# Fitting a minibinder to a DUF4258 domain-containing protein

Let's begin with a methionine. It sat on a helix of our target, a DUF4258 domain-containing protein, and two helices of a 91-residue minibinder met around it.

Here is the target sequence: MKIIYTFHWRRQKRFRLEITDDLIEMCIINSDKLKDRKWDDAYNAISRIPPSGRILKVVYRERFDGESKTIKIITACWLD

And here is the starting binder: NYYDQLIRKFRNMINLLMRRFGRDPELRRIVDDLRRIYEESRRRRSYDDLRRQLERILKKIGGKSAKMKQLVEMFIMVVEKSKRRAKAAAQ

Here is the predicted structure of the unmutated complex.
Amino acid sequence: MKIIYTFHWRRQKRFRLEITDDLIEMCIINSDKLKDRKWDDAYNAISRIPPSGRILKVVYRERFDGESKTIKIITACWLD
Amino acid sequence: NYYDQLIRKFRNMINLLMRRFGRDPELRRIVDDLRRIYEESRRRRSYDDLRRQLERILKKIGGKSAKMKQLVEMFIMVVEKSKRRAKAAAQ
């Protein structure tokens, strides 16, 4: 699984420094794939993050290159 | 099958942990222990045994890396969710 980040997310990330790349990846690994309401062909991964218990939402797209899957991160935010 | 899905998630977590922490010899040894637990859990197929082994990993991590501890705690939540789903499906 390959993960790439949009320029949009890279600019937003400086305001959400606690949302690290490893949290994003783990959130995607752990979560059921849910269709996003706002972005066409996009999905949500939603996980509770210990120890705080805050809820992380990651919005992403899947891109397939043959059998290889690439995950493109659109945004990540706290749902609290 | 919920347990098979869980095992794939476990493998993916181990790969992430090796990429993020594999340069630290102490943390790498913990990831190696997780690989052994992964192989045992594929064979034993026991949610409770897996959870107990992961709790021991949390103690072994201790204060060495809050980040690694956080990621393993996230996976323990996934193990518990998978167990609940498997129990519900059996009713």
């Amino acid at each position: 699984m390959k993960i790439i980040y949009t320029f949009h997310w890279r600019r937003q990330k400086r305001f959400r420094l606690e949302i690290t790349d490893d949290l994003i990846e783990m959130c995607i690994i752990n979560s059921d794939k849910l269709k996003d309401r706002k972005w066409d062909d996009a999905y949500n991964a939603i996980s509770r993050i210990p120890p705080s218990g805050r809820i992380l939402k990651v919005v992403y797209r899947e891109r397939f290159d043959g059998e290889s899957k690439t995950i493109k991160i659109i945004t990540a935010c706290w749902l609290d | 099958n919920y347990y098979d899905q869980l095992i794939r998630k476990f493998r993916n977590m181990i790969n992430l942990l090796m990429r993020r922490f594999g340069r630290d010899p102490e943390l790498r040894r913990i990831v190696d222990d997780l690989r052994r637990i992964y192989e045992e859990s594929r064979r034993r197929r026991s949610y409770d045994d897996l959870r107990r082994q992961l709790e021991r990993i949390l103690k072994k991590i201790g204060g060495k890396s809050a980040k690694m501890k956080q990621l393993v705690e996230m996976f323990i939540m996934v193990v518990e969710k998978s167990k609940r789903r498997a129990k519900a499906a059996a009713q």

That methionine was target M26. The binder's helix 1 ran past it along target E25, I29 and N30, while helix 4 reached from target T20 and D22, past R48, I49 and P50, to D32.

The structures here were modelled, so every effect on binding is a prediction, not a measurement. Each design was made by mutating the best one so far, which I'll call the baseline.

## 1. K9R

In the prediction, the K9R variant seemed to bind more strongly than the starting design. The lysine, on binder helix 1, had rested against target I29 and N30 and hydrogen-bonded to the N30 backbone. Arginine extended that bonding to the backbones of I29 and S31 and formed a salt bridge with D32. Its broad, charged tip can donate hydrogen bonds in several directions, which probably suited this spot where a target helix gave way to a loop. K9R joined the baseline.

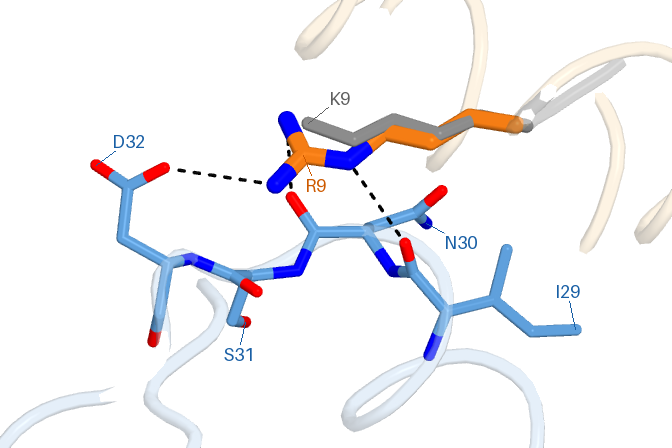
Binder K9R beside target I29, N30, S31 and D32, with the old side chain in gray, the new one in orange and the target residues in blue. Here and below, any dashes link polar atoms that lie close in one sampled model; some don't hold up in repeat predictions, and the text doesn't count them.

## 2. R9N and Q70K

By the model's reckoning, the variant with R9N and Q70K was a far weaker binder than the baseline. The short asparagine only grazed target I29 and N30, giving up arginine's hydrogen bonds and salt bridge. On helix 4, lysine still lay against target L23 and P50 but lacked glutamine's bond to the P50 backbone, and binder K67 lost its bond to target T20. Either mutation could have been responsible, and neither was kept.

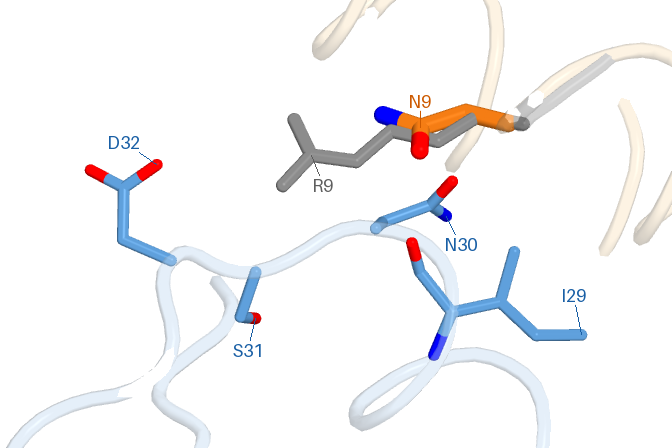
Binder R9N with target I29, N30, S31 and D32.

## 3. N1S

A quick note on N1S: predicted binding stayed about where it was. This residue sat in a loop at the very start of the binder, and neither asparagine nor serine made lasting contact with the target. The baseline stood.

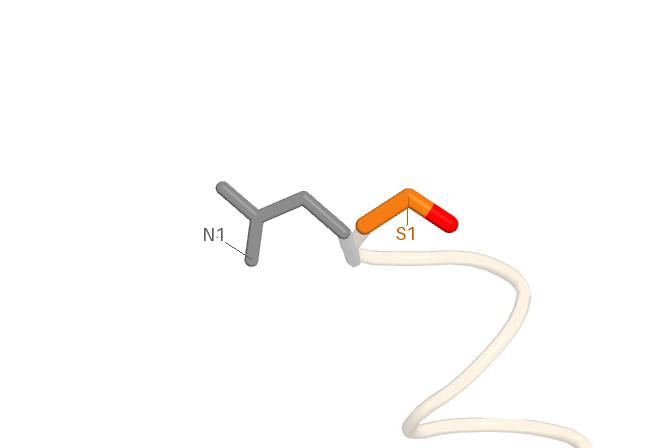
Binder N1S, with no target residue near enough to draw.

## 4. Q5S

When Q5S was introduced, the modelled complex was hardly different in strength. The glutamine on helix 1 had only brushed target D32, and serine made no stable contact, so there was apparently little to lose. The baseline kept Q5.

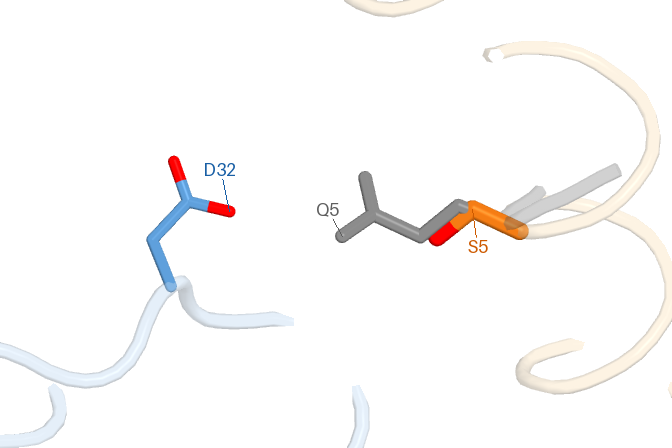
Binder Q5S near target D32.

## 5. F75N

The F75N variant appeared, as computed, to bind more strongly than the baseline. That may surprise you, because the phenylalanine on helix 4 had packed against target M26, while asparagine only skimmed M26 and N30. Perhaps a smaller, polar group sat more comfortably near N30, but the contacts didn't explain the gain. F75N was carried forward alongside K9R.

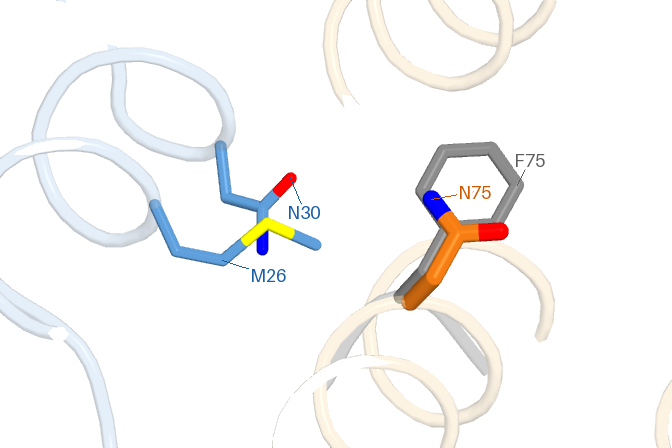
Binder F75N with target M26 and N30.

## 6. M13T and R36A

The model reckoned the variant with M13T and R36A a stronger binder than the baseline. On helix 1, threonine preserved methionine's contact with target M26 and added a hydrogen bond to N30. With both a methyl and a hydroxyl, threonine suits a border between greasy and polar surfaces. Position 36, on helix 2, had no lasting target contact before or after. That made M13T the likelier cause, though no design separated the two. Both entered the baseline.

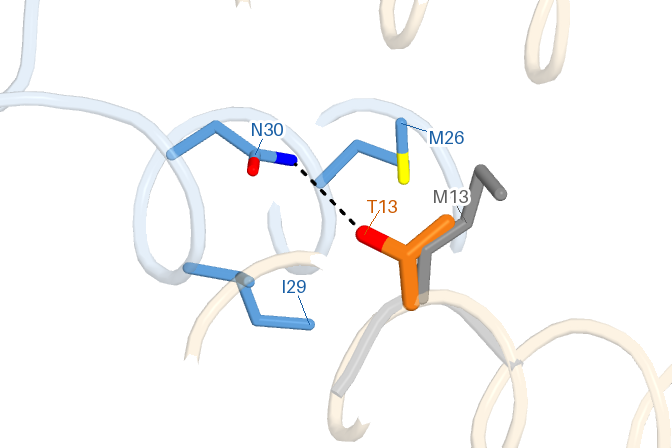
Binder M13T with target M26, I29 and N30.

## 7. K67R and Q70W

Note what happened with K67R and Q70W: predicted binding fell sharply. Both sat on helix 4. Arginine retained the salt bridge to target D22 but lost lysine's packing there and its hydrogen bond to T20. Tryptophan still bonded to the target's P50 backbone, but leaned on L23 instead of P50. Further along, binder E73, M74 and M77 lost contact with target P50, I49 and R48, respectively, suggesting that the larger side chains had unsettled the helix. Both were dropped.

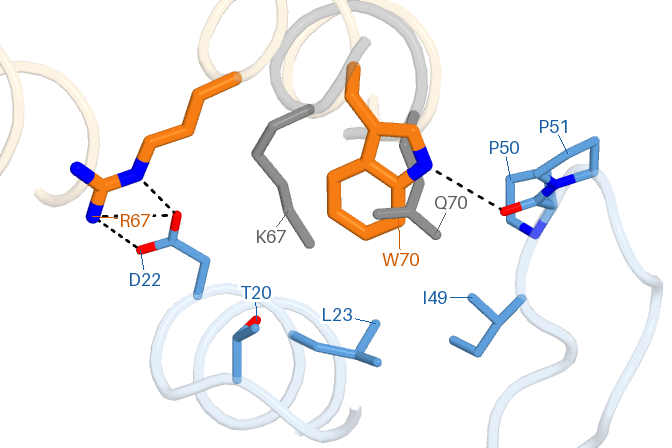
Binder Q70W and K67R with target T20, D22, L23, I49, P50 and P51.

## 8. Q70Y

When Q70Y was introduced alone, the computed complex was far weaker than the baseline's. Tyrosine settled against target L23, giving up glutamine's packing and backbone hydrogen bond at P50. Binder K67 also lost its bond to target T20. I'd infer that the slim amide fitted here in a way the ring could not, and helped its neighbour stay in place. Q70 remained.

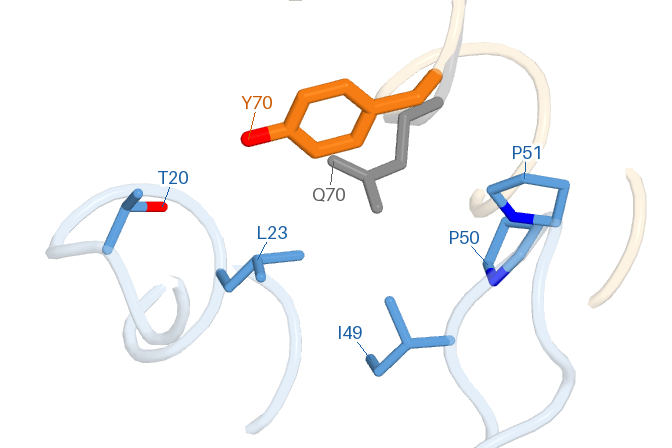
Binder Q70Y with target T20, L23, I49, P50 and P51.

## 9. N12S and M74V

The variant with N12S and M74V seemed, in the model, to bind less strongly than the baseline. On helix 1, serine touched target I29 as asparagine had. On helix 4, valine held on to target M26 and P50 but no longer reached I49, and binder Q70 stopped packing against P50. Methionine's length may have mattered in this hydrophobic patch, although I can't rule out a cost from N12S. Neither was retained.

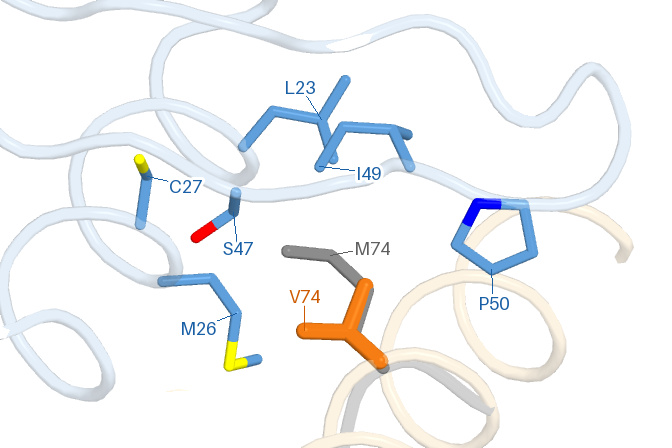
Binder M74V with target L23, M26, C27, S47, I49 and P50.

## 10. L16F

By the model's estimate, the L16F variant was about as good a binder as the baseline. Leucine, on helix 1, had lain against target E25 and M26. Phenylalanine also reached D22 and I29, and binder N75 gained a hydrogen bond to target N30. However, binder R9 and N12 lost their hold on target I29, so the gains and losses may have cancelled. L16 stayed.

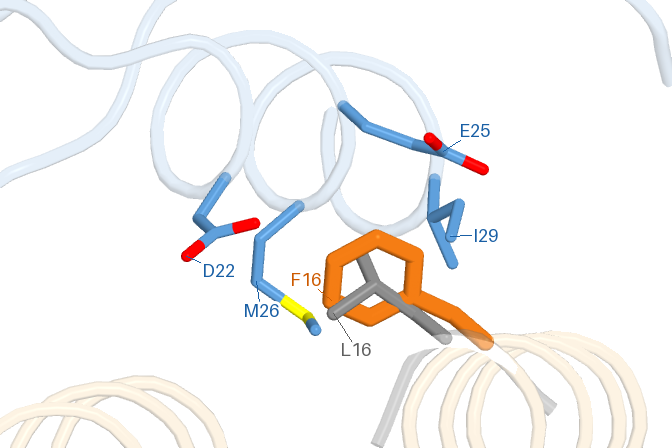
Binder L16F with target D22, E25, M26 and I29.

## 11. L16Q

A note on L16Q: computed binding went down steeply. Glutamine hydrogen-bonded to the backbone of target D22 and touched E25 and I29, and binder N75 again bonded to target N30. What disappeared was the contact with target M26, which leucine and phenylalanine had both made. The new hydrogen bonds apparently couldn't replace nonpolar cover over that methionine, and the mutation was discarded.

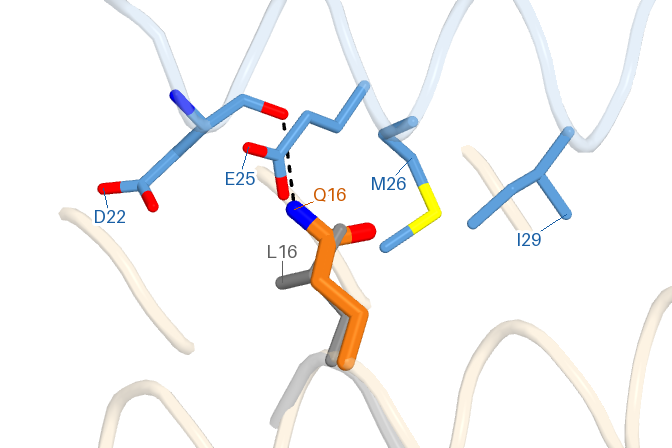
Binder L16Q with target D22, E25, M26 and I29.

## 12. R9N

When R9N was introduced by itself, the predicted complex was about as tight as the baseline's. Asparagine kept the packing and backbone hydrogen bond at target I29 but let go of N30, S31 and D32. The contacts didn't explain why that cost so little. The result cast suspicion on Q70K in design 2, though the baseline had changed since then. R9 was retained.

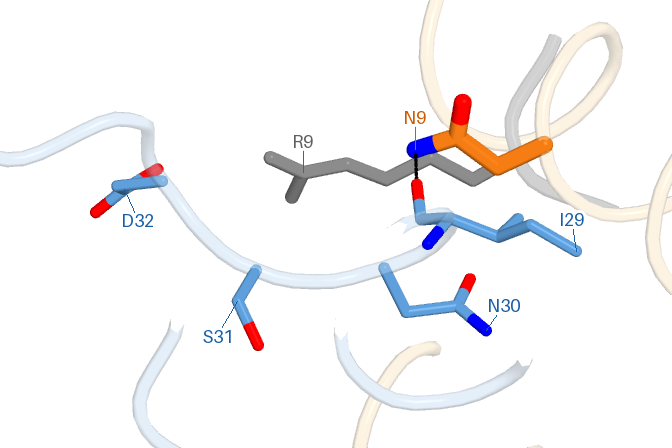
Binder R9N beside target I29, N30, S31 and D32.

## 13. R9S and M77V

The variant with R9S and M77V appeared to bind far less strongly than the baseline in the prediction. Serine offered only a hydrogen bond to target N30 in place of arginine's network. On helix 4, valine lost methionine's contacts with target R48 and P50, and binder Q70 no longer packed against P50. Since position 9 had just tolerated asparagine, I'd suspect M77V, but neither mutation was tried alone. The baseline held.

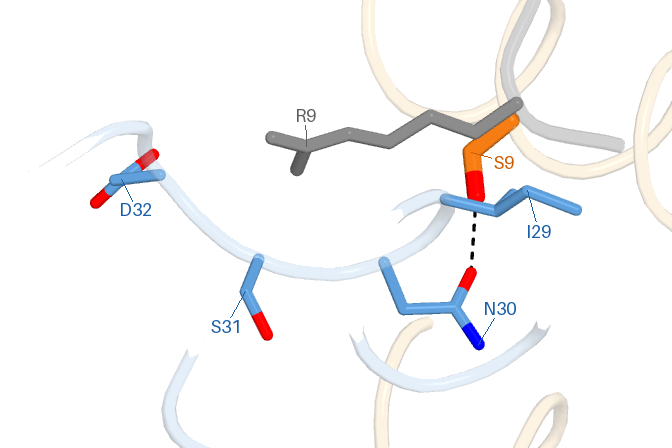
Binder R9S with target I29, N30, S31 and D32.

## 14. Q70M and L71V

As the model judged it, Q70M with L71V made a much weaker binder than the baseline. Methionine spread over target L23, I49 and P50 but couldn't donate glutamine's hydrogen bond to the P50 backbone. Next door on helix 4, valine kept leucine's contact with target M26 and lost D22. The bonds from binder R9 to the target's N30 backbone and from binder K67 to target T20 went too. Extra hydrophobic contact apparently didn't compensate, and both mutations were left behind.

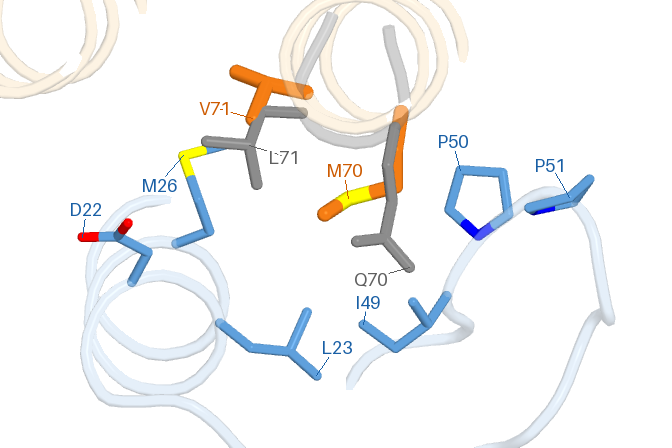
Binder Q70M and L71V with target D22, L23, M26, I49, P50 and P51.

## 15. R19K and M77E

For R19K with M77E, note that predicted binding roughly stayed put. On helix 1, lysine preserved arginine's salt bridge to target E25. On helix 4, glutamate exchanged methionine's packing against target R48 and P50 for a salt bridge with R48. Charge pairing may therefore have been another workable way to engage that arginine. The baseline was unchanged.

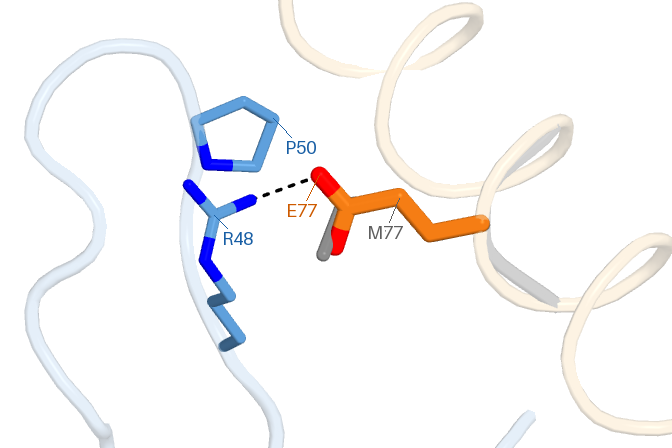
Binder M77E with target R48 and P50.

## 16. T13W and Q70P

When T13W and Q70P went in, the modelled complex was far weaker. Tryptophan still touched target M26 but lost threonine's hydrogen bond to N30, and binder L16 came away from M26. Proline made only glancing contact with target P50, without the backbone bond, and binder K67 lost target T20. Crowding on helix 1 and proline's tendency to distort a helix were both plausible causes. Neither mutation was adopted.

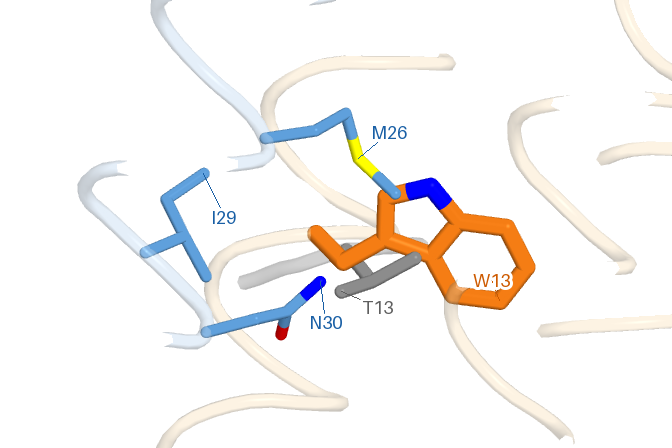
Binder T13W with target M26, I29 and N30.

## 17. V78D

It seemed from the calculation that the V78D variant bound less strongly than the baseline. Aspartate, on helix 4, lay against target N30 as valine had, and the backbone of binder M74 gained a hydrogen bond to N30. But binder R9 lost its bonds to the backbones of target I29, N30 and S31. The new negative charge may have diverted that arginine. V78 was kept.

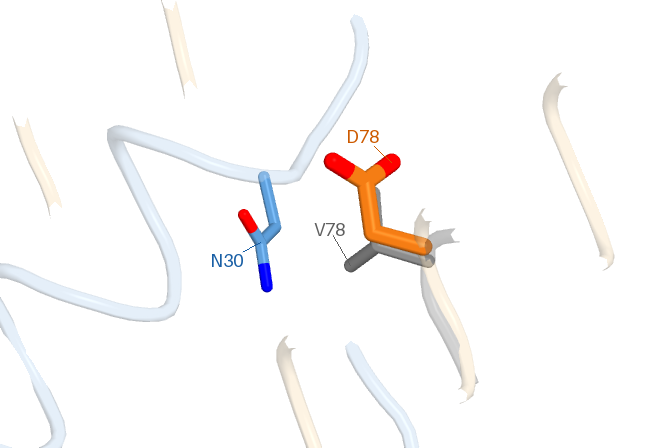
Binder V78D with target N30.

## 18. R9K and Q70R

By the model's reckoning, R9K with Q70R gave a far weaker binder than the baseline. Lysine maintained the salt bridge to target D32 and the bond to the N30 backbone, but not those to I29 and S31. Arginine at 70 rested on target L23 and P50 without glutamine's backbone bond, and binder K67 again lost target T20. The earlier single mutations made position 70 the likelier culprit. Neither change was kept.

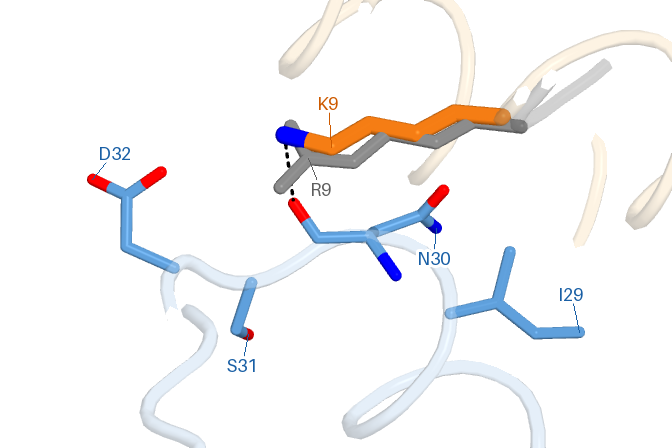
Binder R9K with target I29, N30, S31 and D32.

## What the predictions favored

The best overall was design 6, which carried K9R, M13T, R36A and F75N. It was predicted to bind far better than the start, and its interface was modelled with confidence.

Here is its sequence: NYYDQLIRRFRNTINLLMRRFGRDPELRRIVDDLRAIYEESRRRRSYDDLRRQLERILKKIGGKSAKMKQLVEMNIMVVEKSKRRAKAAAQ

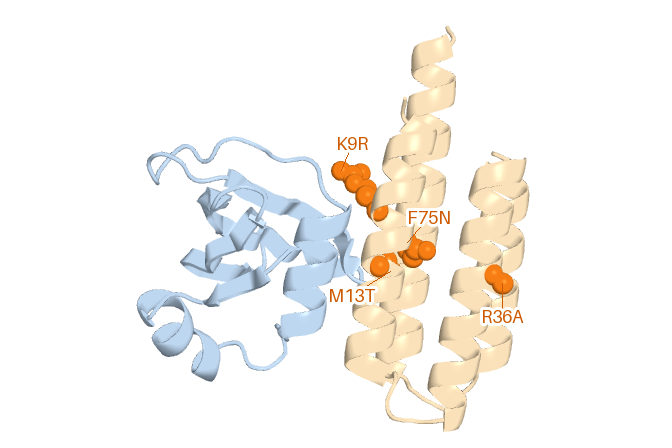
The whole final complex, with the target in pale blue, the binder in pale orange and the side chains that differ from the start as orange spheres.

So what did this target want? First, the predictions favored nonpolar cover around target M26, supplied by binder L16, L71 and M74. Position 16 accepted phenylalanine but fared badly with glutamine, and designs that shortened 71 or 74 to valine lost ground, though each carried another mutation. Where that patch met target N30, smaller polar residues were favored: asparagine at binder position 75 and probably threonine at 13.

Second, they favored binder Q70 bonded to the target's P50 backbone, with binder K67 reaching target T20 and D22. Every design that replaced Q70 was predicted to be far weaker, although only tyrosine was tried alone. All of them lost the bond to T20, even the one that kept the bond to P50, so I'd preserve that arrangement as a whole.

Third, the favored design met the target's acids with positive charges: binder R20 and K67 at D22, R19 at E25, and R9 and R85 at D32. There was some latitude here. Arginine beat lysine at binder position 9, yet asparagine later did about as well as arginine, and lysine seemed to serve at 19. Facing target R48, binder position 77 appeared to accept methionine or glutamate.

The predictions argued against an aspartate at binder position 78, probably against a short side chain at 77, and most strongly against replacing Q70 or trading the nonpolar contact at 16 for hydrogen bonds.